The site on this bacterial polyketide cyclase posed a mixed chemical problem. It lies largely on β-strands, where exposed aromatic and aliphatic side chains sit among numerous arginines, so a binder had to cover nonpolar surface while accommodating positive charge. The starting design was a helical minibinder of 68 residues. Nothing was tested experimentally, and all structures and effects on binding are model predictions.

Target sequence: MTNYDLMSCWQIAAPREAVYRALGQPTDWPRWWLGLRRVEELGSCNERSNDQSNEHSNDRNHEQGTGRGYRYHWQSPLGYPLRFDIRVIRLYAPWLMVGQASGDVEGWGCWQLTEAAGGTLVRYRWRVRTTQPWMNLSAPLARPLFVWSHDAMMQSGAVGLSRWLQAPLGAGGCRR

Starting binder sequence: MSEAEEKRKKVREFLEENGLDPDDPVGALFELLEGKNEEVLEEFLSLEKGREEDFNFYEIYHDYLKKQ

Modelled complex:
């Protein structure tokens, strides 16, 4: 069994609302995130219902957009494709986005945005397992490569978001 | 004790009281989501949302501006 529990932290001098808005539009991510080839929006998991029942839901833990799915097509820095779907589980604008992953990885991902003076701290936590046999071959040897590849992709994302928002990055980390 | 430290202490205490890792609040979030205990999850999210950081981007850029 190959499990990964990875965290990345971005320090970006942009308002939290702007960061949340950019991350909340996954179909735009390929325009700024090097290594992400495309993102396809999948159908919502929510059923259509009559206007009275769904329009009157007062669940403050669920934002409009919960249940949406997105298929990500990554090209890793090591040259292999990585494809998985994310289903949006929880949205708490402007500070938290939680998704459930399936496909080449299975598990959970979470974006957490914390306001700081003059900017936003972005935490991304990814707790997944790899599902493909070729990804699990010689797991002790493959783990450092997968971790390194993930870290490289996340650094690419930080740089891309900085350019997209025209906002400088800070150099430090964040507290877990 | 600063206000930020007090809030972090509250998060740690909550996690300990609920049998969760006090040094890993994000991992605790995922465990609560899997456990399907909405009452505990909602209380955790309220505490975590209130957690402050002592980081200040203006302090970072102060030195940068002095060099210009």
């Amino acid at each position: 069994m190959t499990n990964y529990d990875l965290m990345s932290c971005w320090q970006i001098a942009a308002p939290r609302e702007a960061v949340y808005r950019a991350l909340g539009q996954p179909t735009d991510w390929p325009r700024w995130w090097l290594g992400l080839r495309r993102v396809e929006e999948l159908g919502s998991c929510n059923e259509r219902s009559n206007d009275q029942s769904n329009e009157h839901s007062n669940d403050r833990n669920h934002e409009q957009g919960t249940g949406r799915g997105y298929r990500y097509h990554w090209q890793s820095p090591l040259g292999y494709p990585l494809r998985f779907d994310i289903r949006v589980i929880r949205l708490y604008a402007p500070w938290l986005m939680v998704g459930q992953a399936s496909g080449d990885v299975e598990g959970w991902g979470c974006w957490q945005l914390t306001e700081a003076a003059g900017g936003t701290l972005v935490r991304y936590r990814w707790r997944v397992r790899t599902t493909q046999p070729w990804m699990n071959l010689s797991a002790p040897l493959a783990r450092p490569l997968f971790v390194w590849s993930h870290d490289a992709m996340m650094q690419s994302g930080a740089v891309g978001l900085s350019r997209w928002l025209q906002a400088p990055l800070g150099a430090g980390g964040c507290r877990r | 004790m600063s206000e930020a430290e007090e809030k972090r202490k509250k998060v740690r205490e909550f996690l300990e009281e609920n049998g969760l890792d006090p040094d890993d609040p994000v991992g605790a979030l995922f465990e609560l989501l899997e456990g399907k205990n909405e009452e505990v999850l909602e209380e955790f999210l309220s505490l975590e949302k209130g957690r402050e950081e002592d980081f200040n981007f203006y302090e970072i850029y102060h030195d940068y501006l002095k060099k210009q």

## Trial 1: D24N and E34Q

Two binder acids became amides. D24, in a loop, had formed a salt bridge with target R125 near target D5, and E34, in helix 2, had leaned against and hydrogen-bonded to target W108. The pair was predicted to be deleterious relative to the starting design. No reliable binding mode emerged. Losing negative charge beside an arginine-rich surface may have contributed, but the two effects could not be separated.

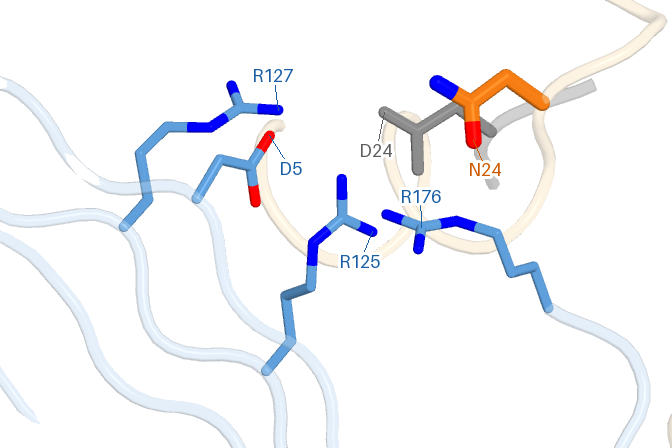
D24N overlaid on the earlier pose near target D5, R125, R127 and R176, with the old side chain gray, the new one orange and target residues blue. The close-ups each come from a single predicted structure, whose polar contacts are dashed; the text follows the consensus of the predictions, so the two can differ.

## Trial 2: R8W, G27Y and E38N

Binder R8, in helix 1, had lain against the like-charged target R175. G27, in helix 2, had grazed target R125 and R127, and E38, in helix 3, had paired with target R90. This variant scored below the starting design and could not be placed with confidence. A tyrosine may have crowded the space above the glycine, and N38 could not form a salt bridge, although no substitution could be blamed individually.

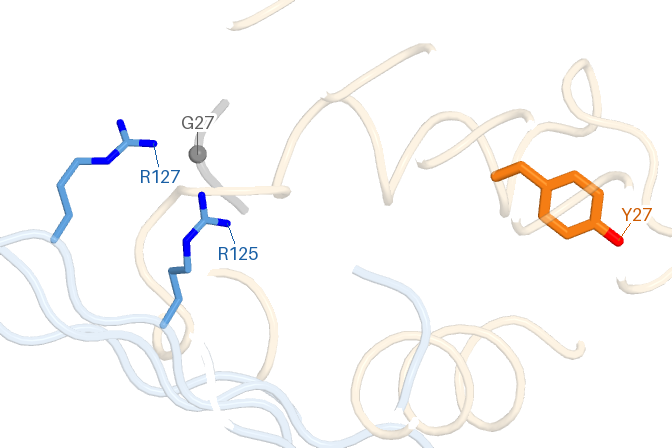
G27Y overlaid on the earlier pose beside target R125 and R127.

## Trial 3: K67R

Binder K67, at the end of helix 4, had made no lasting contact with the target. Arginine came out behind in the prediction, with an uncertain pose. The contacts did not explain this response to a charge-preserving substitution.

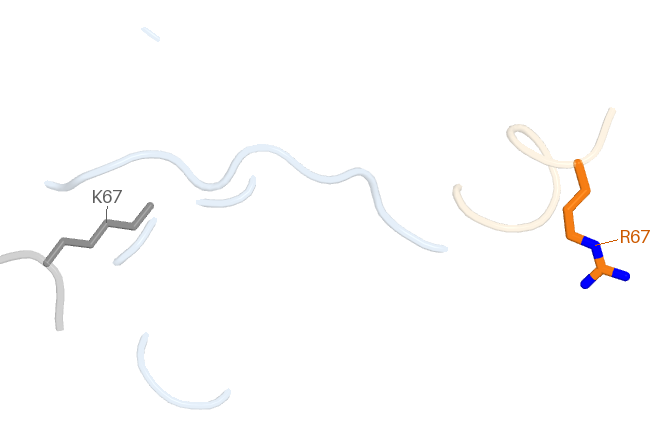
K67R overlaid on the earlier pose, with no target residue near enough to draw.

## Trial 4: D24N and F55L

These substitutions affected two binder loop residues: D24, the partner of target R125, and F55, which had rested against target Q11. Together they were predicted to destabilize the complex, so the starting design remained the running best. Again the pose was unresolved. Both variants containing D24N had fallen behind, which suggested a role for the carboxylate, but neither isolated it.

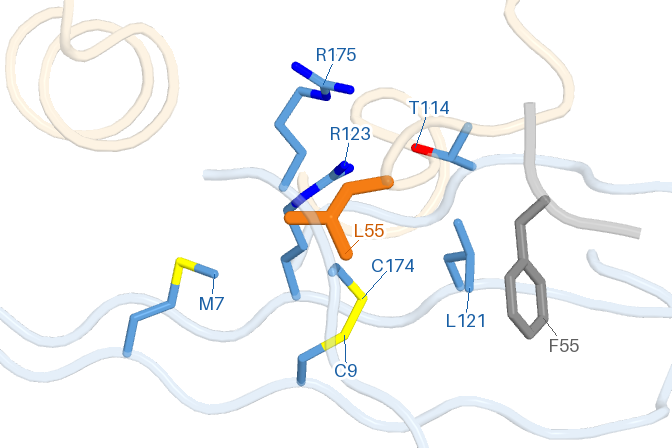
F55L overlaid on the earlier pose among target residues including T114, L121, R123 and R175.

## Trial 5: V26I, F57T and I60P

Binder V26, in helix 2, had touched target R125. In the loop after helix 3, F57 had contacted target Q11, I12 and the stretch from A116 to L121, with a backbone hydrogen bond to A117, while I60 had no steady partner. The combination was predicted to be beneficial and became the running best.

I26 reached target C110 and R123 as well as R125. T57 retained only Q11 and the backbone bond, P60 met target A171, and binder F55 gained target A116. Fuller coverage of the sheet by isoleucine or a stiffer loop from proline could have accounted for the gain. The many contacts of F57 appeared dispensable in this combination.

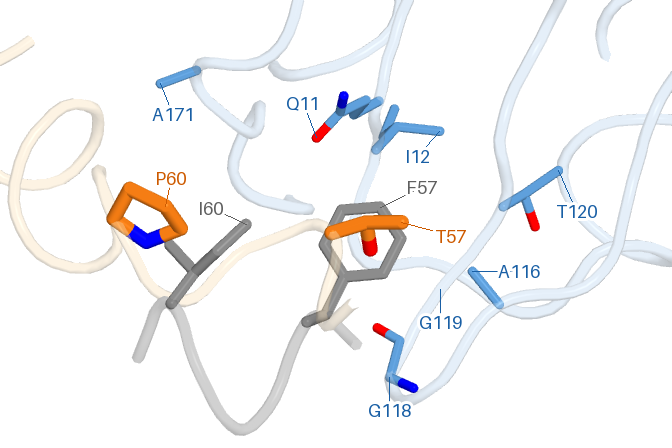
F57T and I60P with nearby target residues including Q11, I12, A116 and A171.

## Trial 6: E52N

Binder E52, in helix 3, had sat near the like-charged target E115. Asparagine scored above the running best and was carried forward.

In a shifted pose, N52 lay against target W95 and Q112 and hydrogen-bonded to Q112, T114, R123 and the backbone of L113. Binder F55 gained target T114, while binder L29, L45 and E48 lost packing against target L96, W95 and Q112, respectively. The amide probably helped by removing a repulsion and offering both donor and acceptor groups to a polar patch.

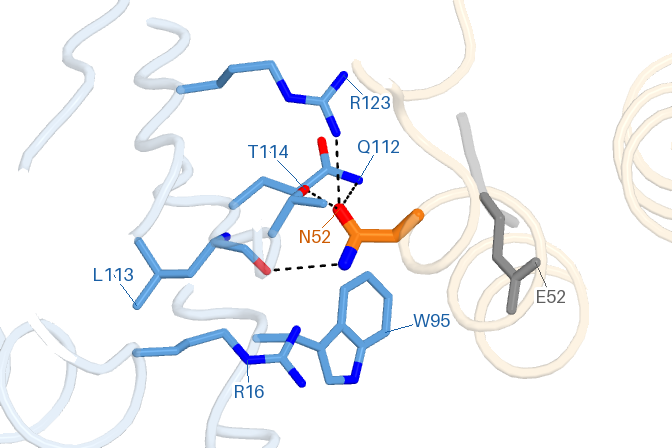
E52N near target W95, Q112, L113, T114 and R123, with the old binder overlaid on the new pose.

## Trial 7: G27Q and L29E

In binder helix 2, G27 had only brushed target R125 and R127, as L29 had target V98 and C110. The prediction put this variant far behind the running best, and gave it no dependable pose. A carboxylate facing nonpolar residues would be costly to desolvate, and glutamine may have been too large for position 27. Either could have been responsible.

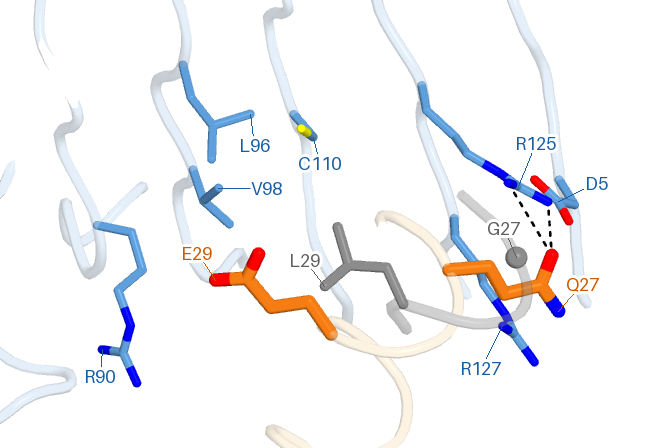
G27Q and L29E with target residues including V98, C110, R125 and R127.

## Trial 8: E53I

In the running best, binder E53 of helix 3 had formed a salt bridge with target R16. Isoleucine was predicted to be strongly deleterious. It found no steady partner, the pose moved, and binder N52 lost its bond to the backbone of target L113. The salt bridge may therefore have helped hold this end of the helix in place.

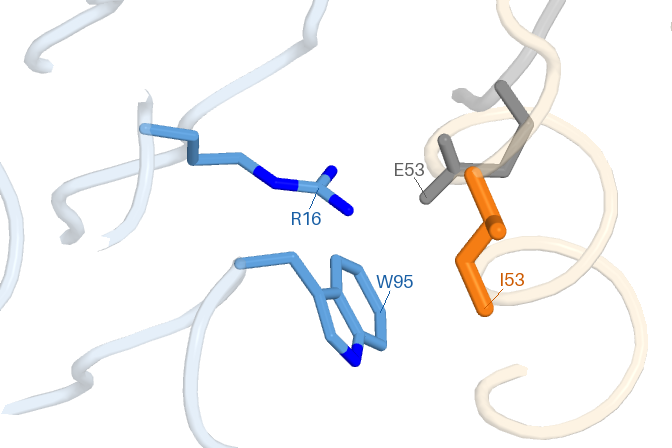
E53I beside target R16 and W95.

## Trial 9: F30M and E48L

Binder F30, in helix 2, had covered target W108, G109, C110, R125 and R127. E48, in helix 3, had lain against target W95 and hydrogen-bonded to target Q112. The double substitution scored far below the running best, and its placement was uncertain. Methionine lacks a flat aromatic face and leucine has no hydrogen-bonding side chain, so either loss may have mattered.

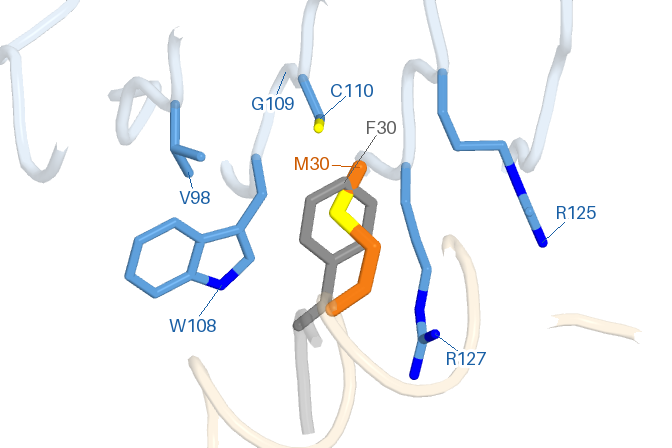
F30M with target V98, W108, G109, C110, R125 and R127.

## Trial 10: L45V, E48V and E59N

In binder helix 3, L45 had touched target Y92 and E48 had engaged target W95 and Q112; loop residue E59 had no consistent contact. These substitutions were predicted to destabilize the complex greatly.

V45 still met Y92 and N59 gained a hydrogen bond to target R123, but V48 only skimmed W95. As the pose shifted, binder E42 and N52 lost hydrogen bonds to target Y92 and T114, respectively, and binder K49 left W95. Two short, β-branched residues, which suit helices poorly, may have unsettled this face.

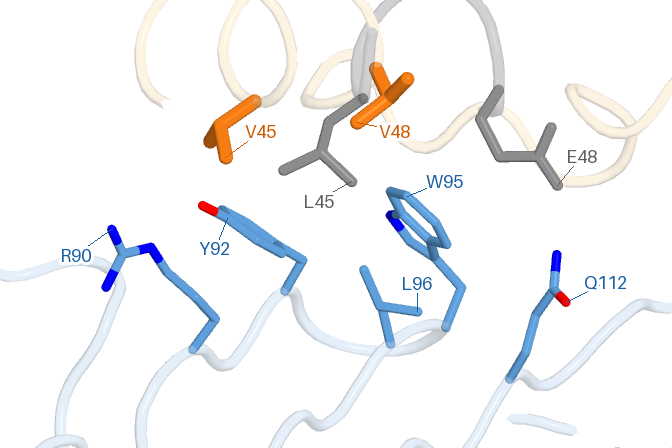
L45V and E48V with target R90, Y92, W95, L96 and Q112.

## Trial 11: R51K

Binder R51, in helix 3, had been close to the like-charged target R123. Lysine came out far behind in the prediction. K51 made no persistent contact, and in the altered pose binder N52 lost its bonds to target L113 and T114, while binder F55 also left T114. Since the charge was preserved, the shape or hydrogen bonding of the guanidinium group probably mattered.

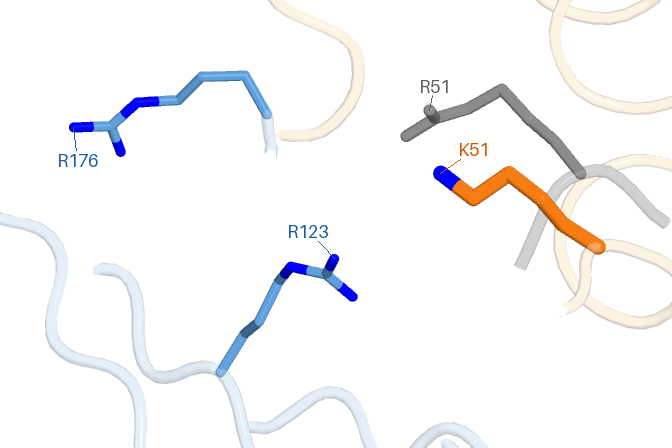
R51K beside target R123 and R176.

## Trial 12: L65W

Binder L65, in helix 4, had no stable contact with the target. Tryptophan was predicted to be neutral and was not kept. W65 likewise found no partner, so its extra surface apparently went unused. The pose shifted, and binder F55 lost contact with target T114.

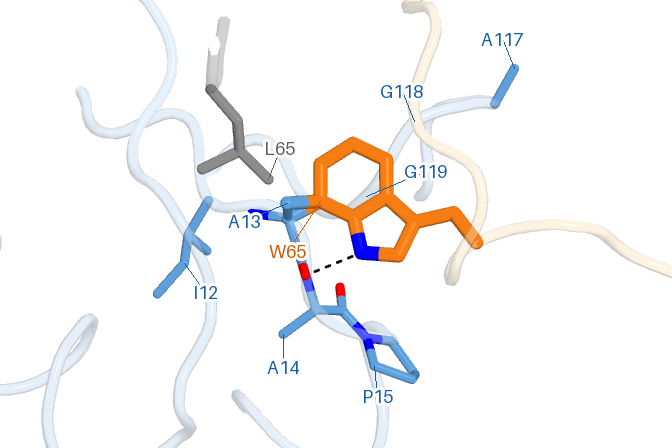
L65W near target I12 to P15 and A117 to G119, with the old binder overlaid on the new pose.

## Trial 13: E48D

This substitution shortened binder E48, the partner of target W95 and Q112, by one methylene. Aspartate scored far below the running best and yielded no trustworthy pose. Charge alone was thus insufficient. Taken with the leucine and valine variants, the result suggested that the position needed both reach and a polar tip, although aspartate's lower helix propensity may also have contributed.

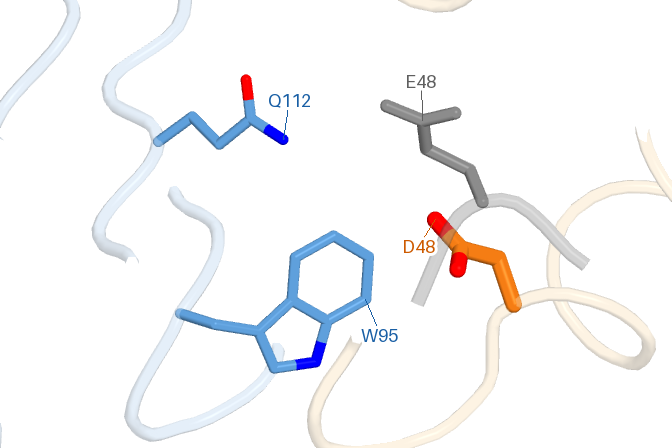
E48D beside target W95 and Q112.

## Trial 14: E53L

Leucine replaced binder E53, which had been paired with target R16. The predicted effect was strongly deleterious, and L53 made only marginal contact with R16. Leucine suits helices better than isoleucine, yet both fell far behind, pointing to the missing carboxylate as the common cause.

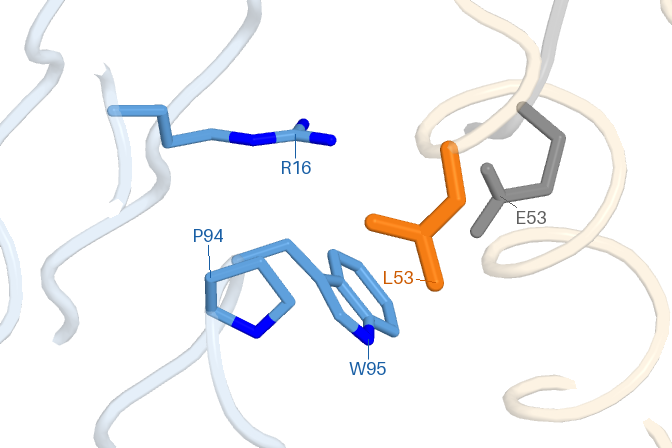
E53L near target R16, P94 and W95, with the old binder overlaid on the new pose.

## Trial 15: L29M

Binder L29, in helix 2, had made only light contact with target V98 and C110. Methionine was predicted to stabilize the complex, and the variant became the running best. M29 settled against both residues, and the backbone of binder G27 gained a hydrogen bond to target R127. The longer, flexible side chain probably filled a gap without introducing charge, unlike the glutamate tried earlier.

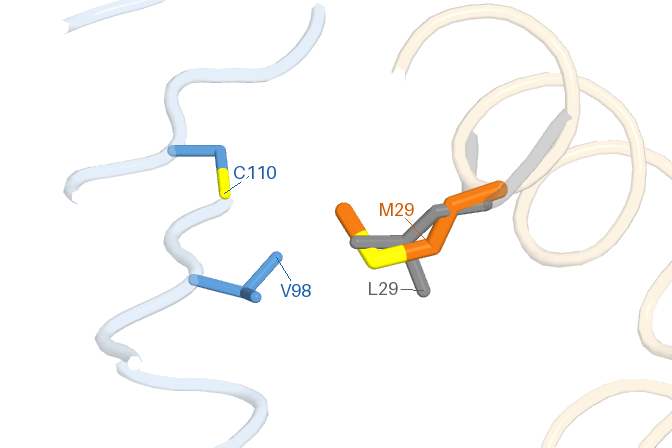
L29M beside target V98 and C110.

## Trial 16: D54N and H62E

Neither binder D54, in helix 3, nor H62, in helix 4, had touched the target consistently. The pair came out ahead in the prediction and was carried forward. The new residues also lacked steady contacts, but the pose shifted and binder D24 gained a salt bridge with target R176. Any benefit was presumably indirect and could not be assigned to either substitution.

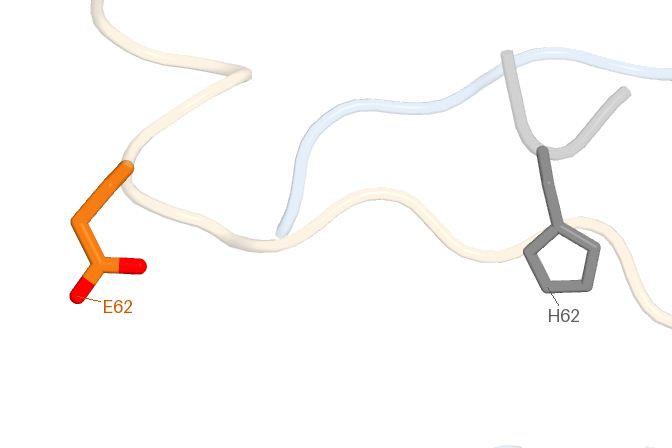
H62E with the old binder overlaid on the new pose and no target residue near enough to draw.

## Trial 17: K67R

Binder K67 still had no steady target partner when it was replaced again. On this background arginine scored about level with the running best and was not retained. R67 made no lasting contact, and binder R51 lost a hydrogen bond to the backbone of target R176. The contrast with trial 3 cautioned against generalizing from one result at a peripheral position.

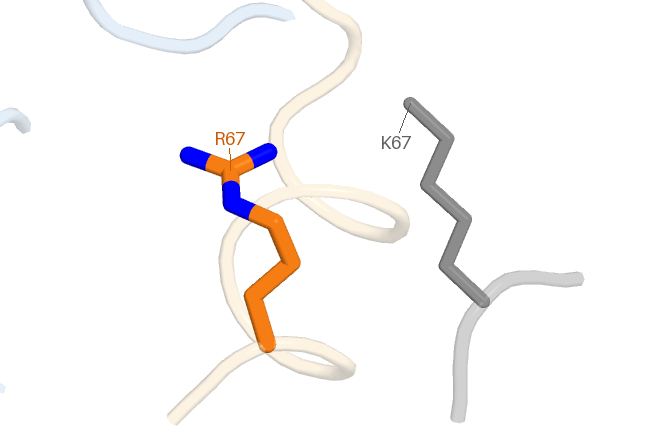
K67R with the old binder overlaid on the new pose and no target residue within drawing range.

## Final design and preferences of the site

The overall best was the design from trial 16, carrying V26I, L29M, E52N, D54N, F57T, I60P and H62E. It scored far above the starting design in the prediction, and its interface was modelled with confidence.

Final binder sequence: MSEAEEKRKKVREFLEENGLDPDDPIGAMFELLEGKNEEVLEEFLSLEKGRNENFNTYEPYEDYLKKQ

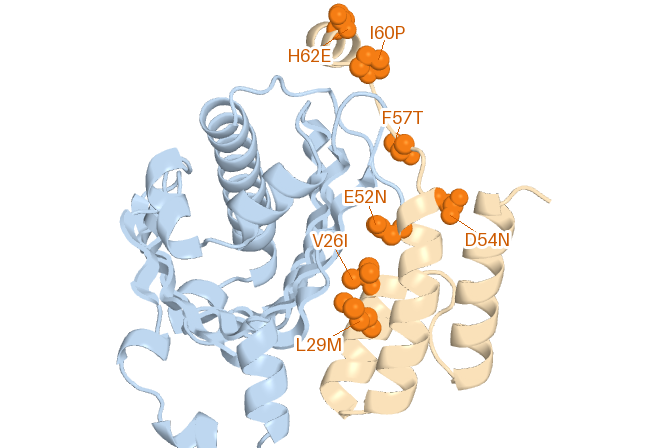
The final complex, with the target pale blue, the binder pale orange and side chains that differ from the start as orange spheres.

The predictions favored nonpolar side chains on binder helix 2, with I26, M29, F30 and L33 covering the target sheet around V98, W108 and C110. Of these, only methionine at 29 was supported by a single substitution. Around this patch, binder acids met target arginines: D24 paired with R125, R127 and R176, E31 with R127, E38 and E42 with R90, and E53 with R16. Binder E34 hydrogen-bonded to target W108, and binder F55 lay against target L121, R123, R175 and R176.

The clearest predicted preferences lay on binder helix 3: full-length glutamate at 48 for target W95 and Q112, arginine at 51, a small neutral amide at 52 for target L113, T114 and R123, and an acid at 53. The predictions disfavored shortening E48, exchanging R51 for lysine, an acid at 52 and aliphatic residues at 53. Less certainly, because the substitutions came in groups, they also argued against neutralizing D24, enlarging G27, placing charge at 29 and removing the ring of F30.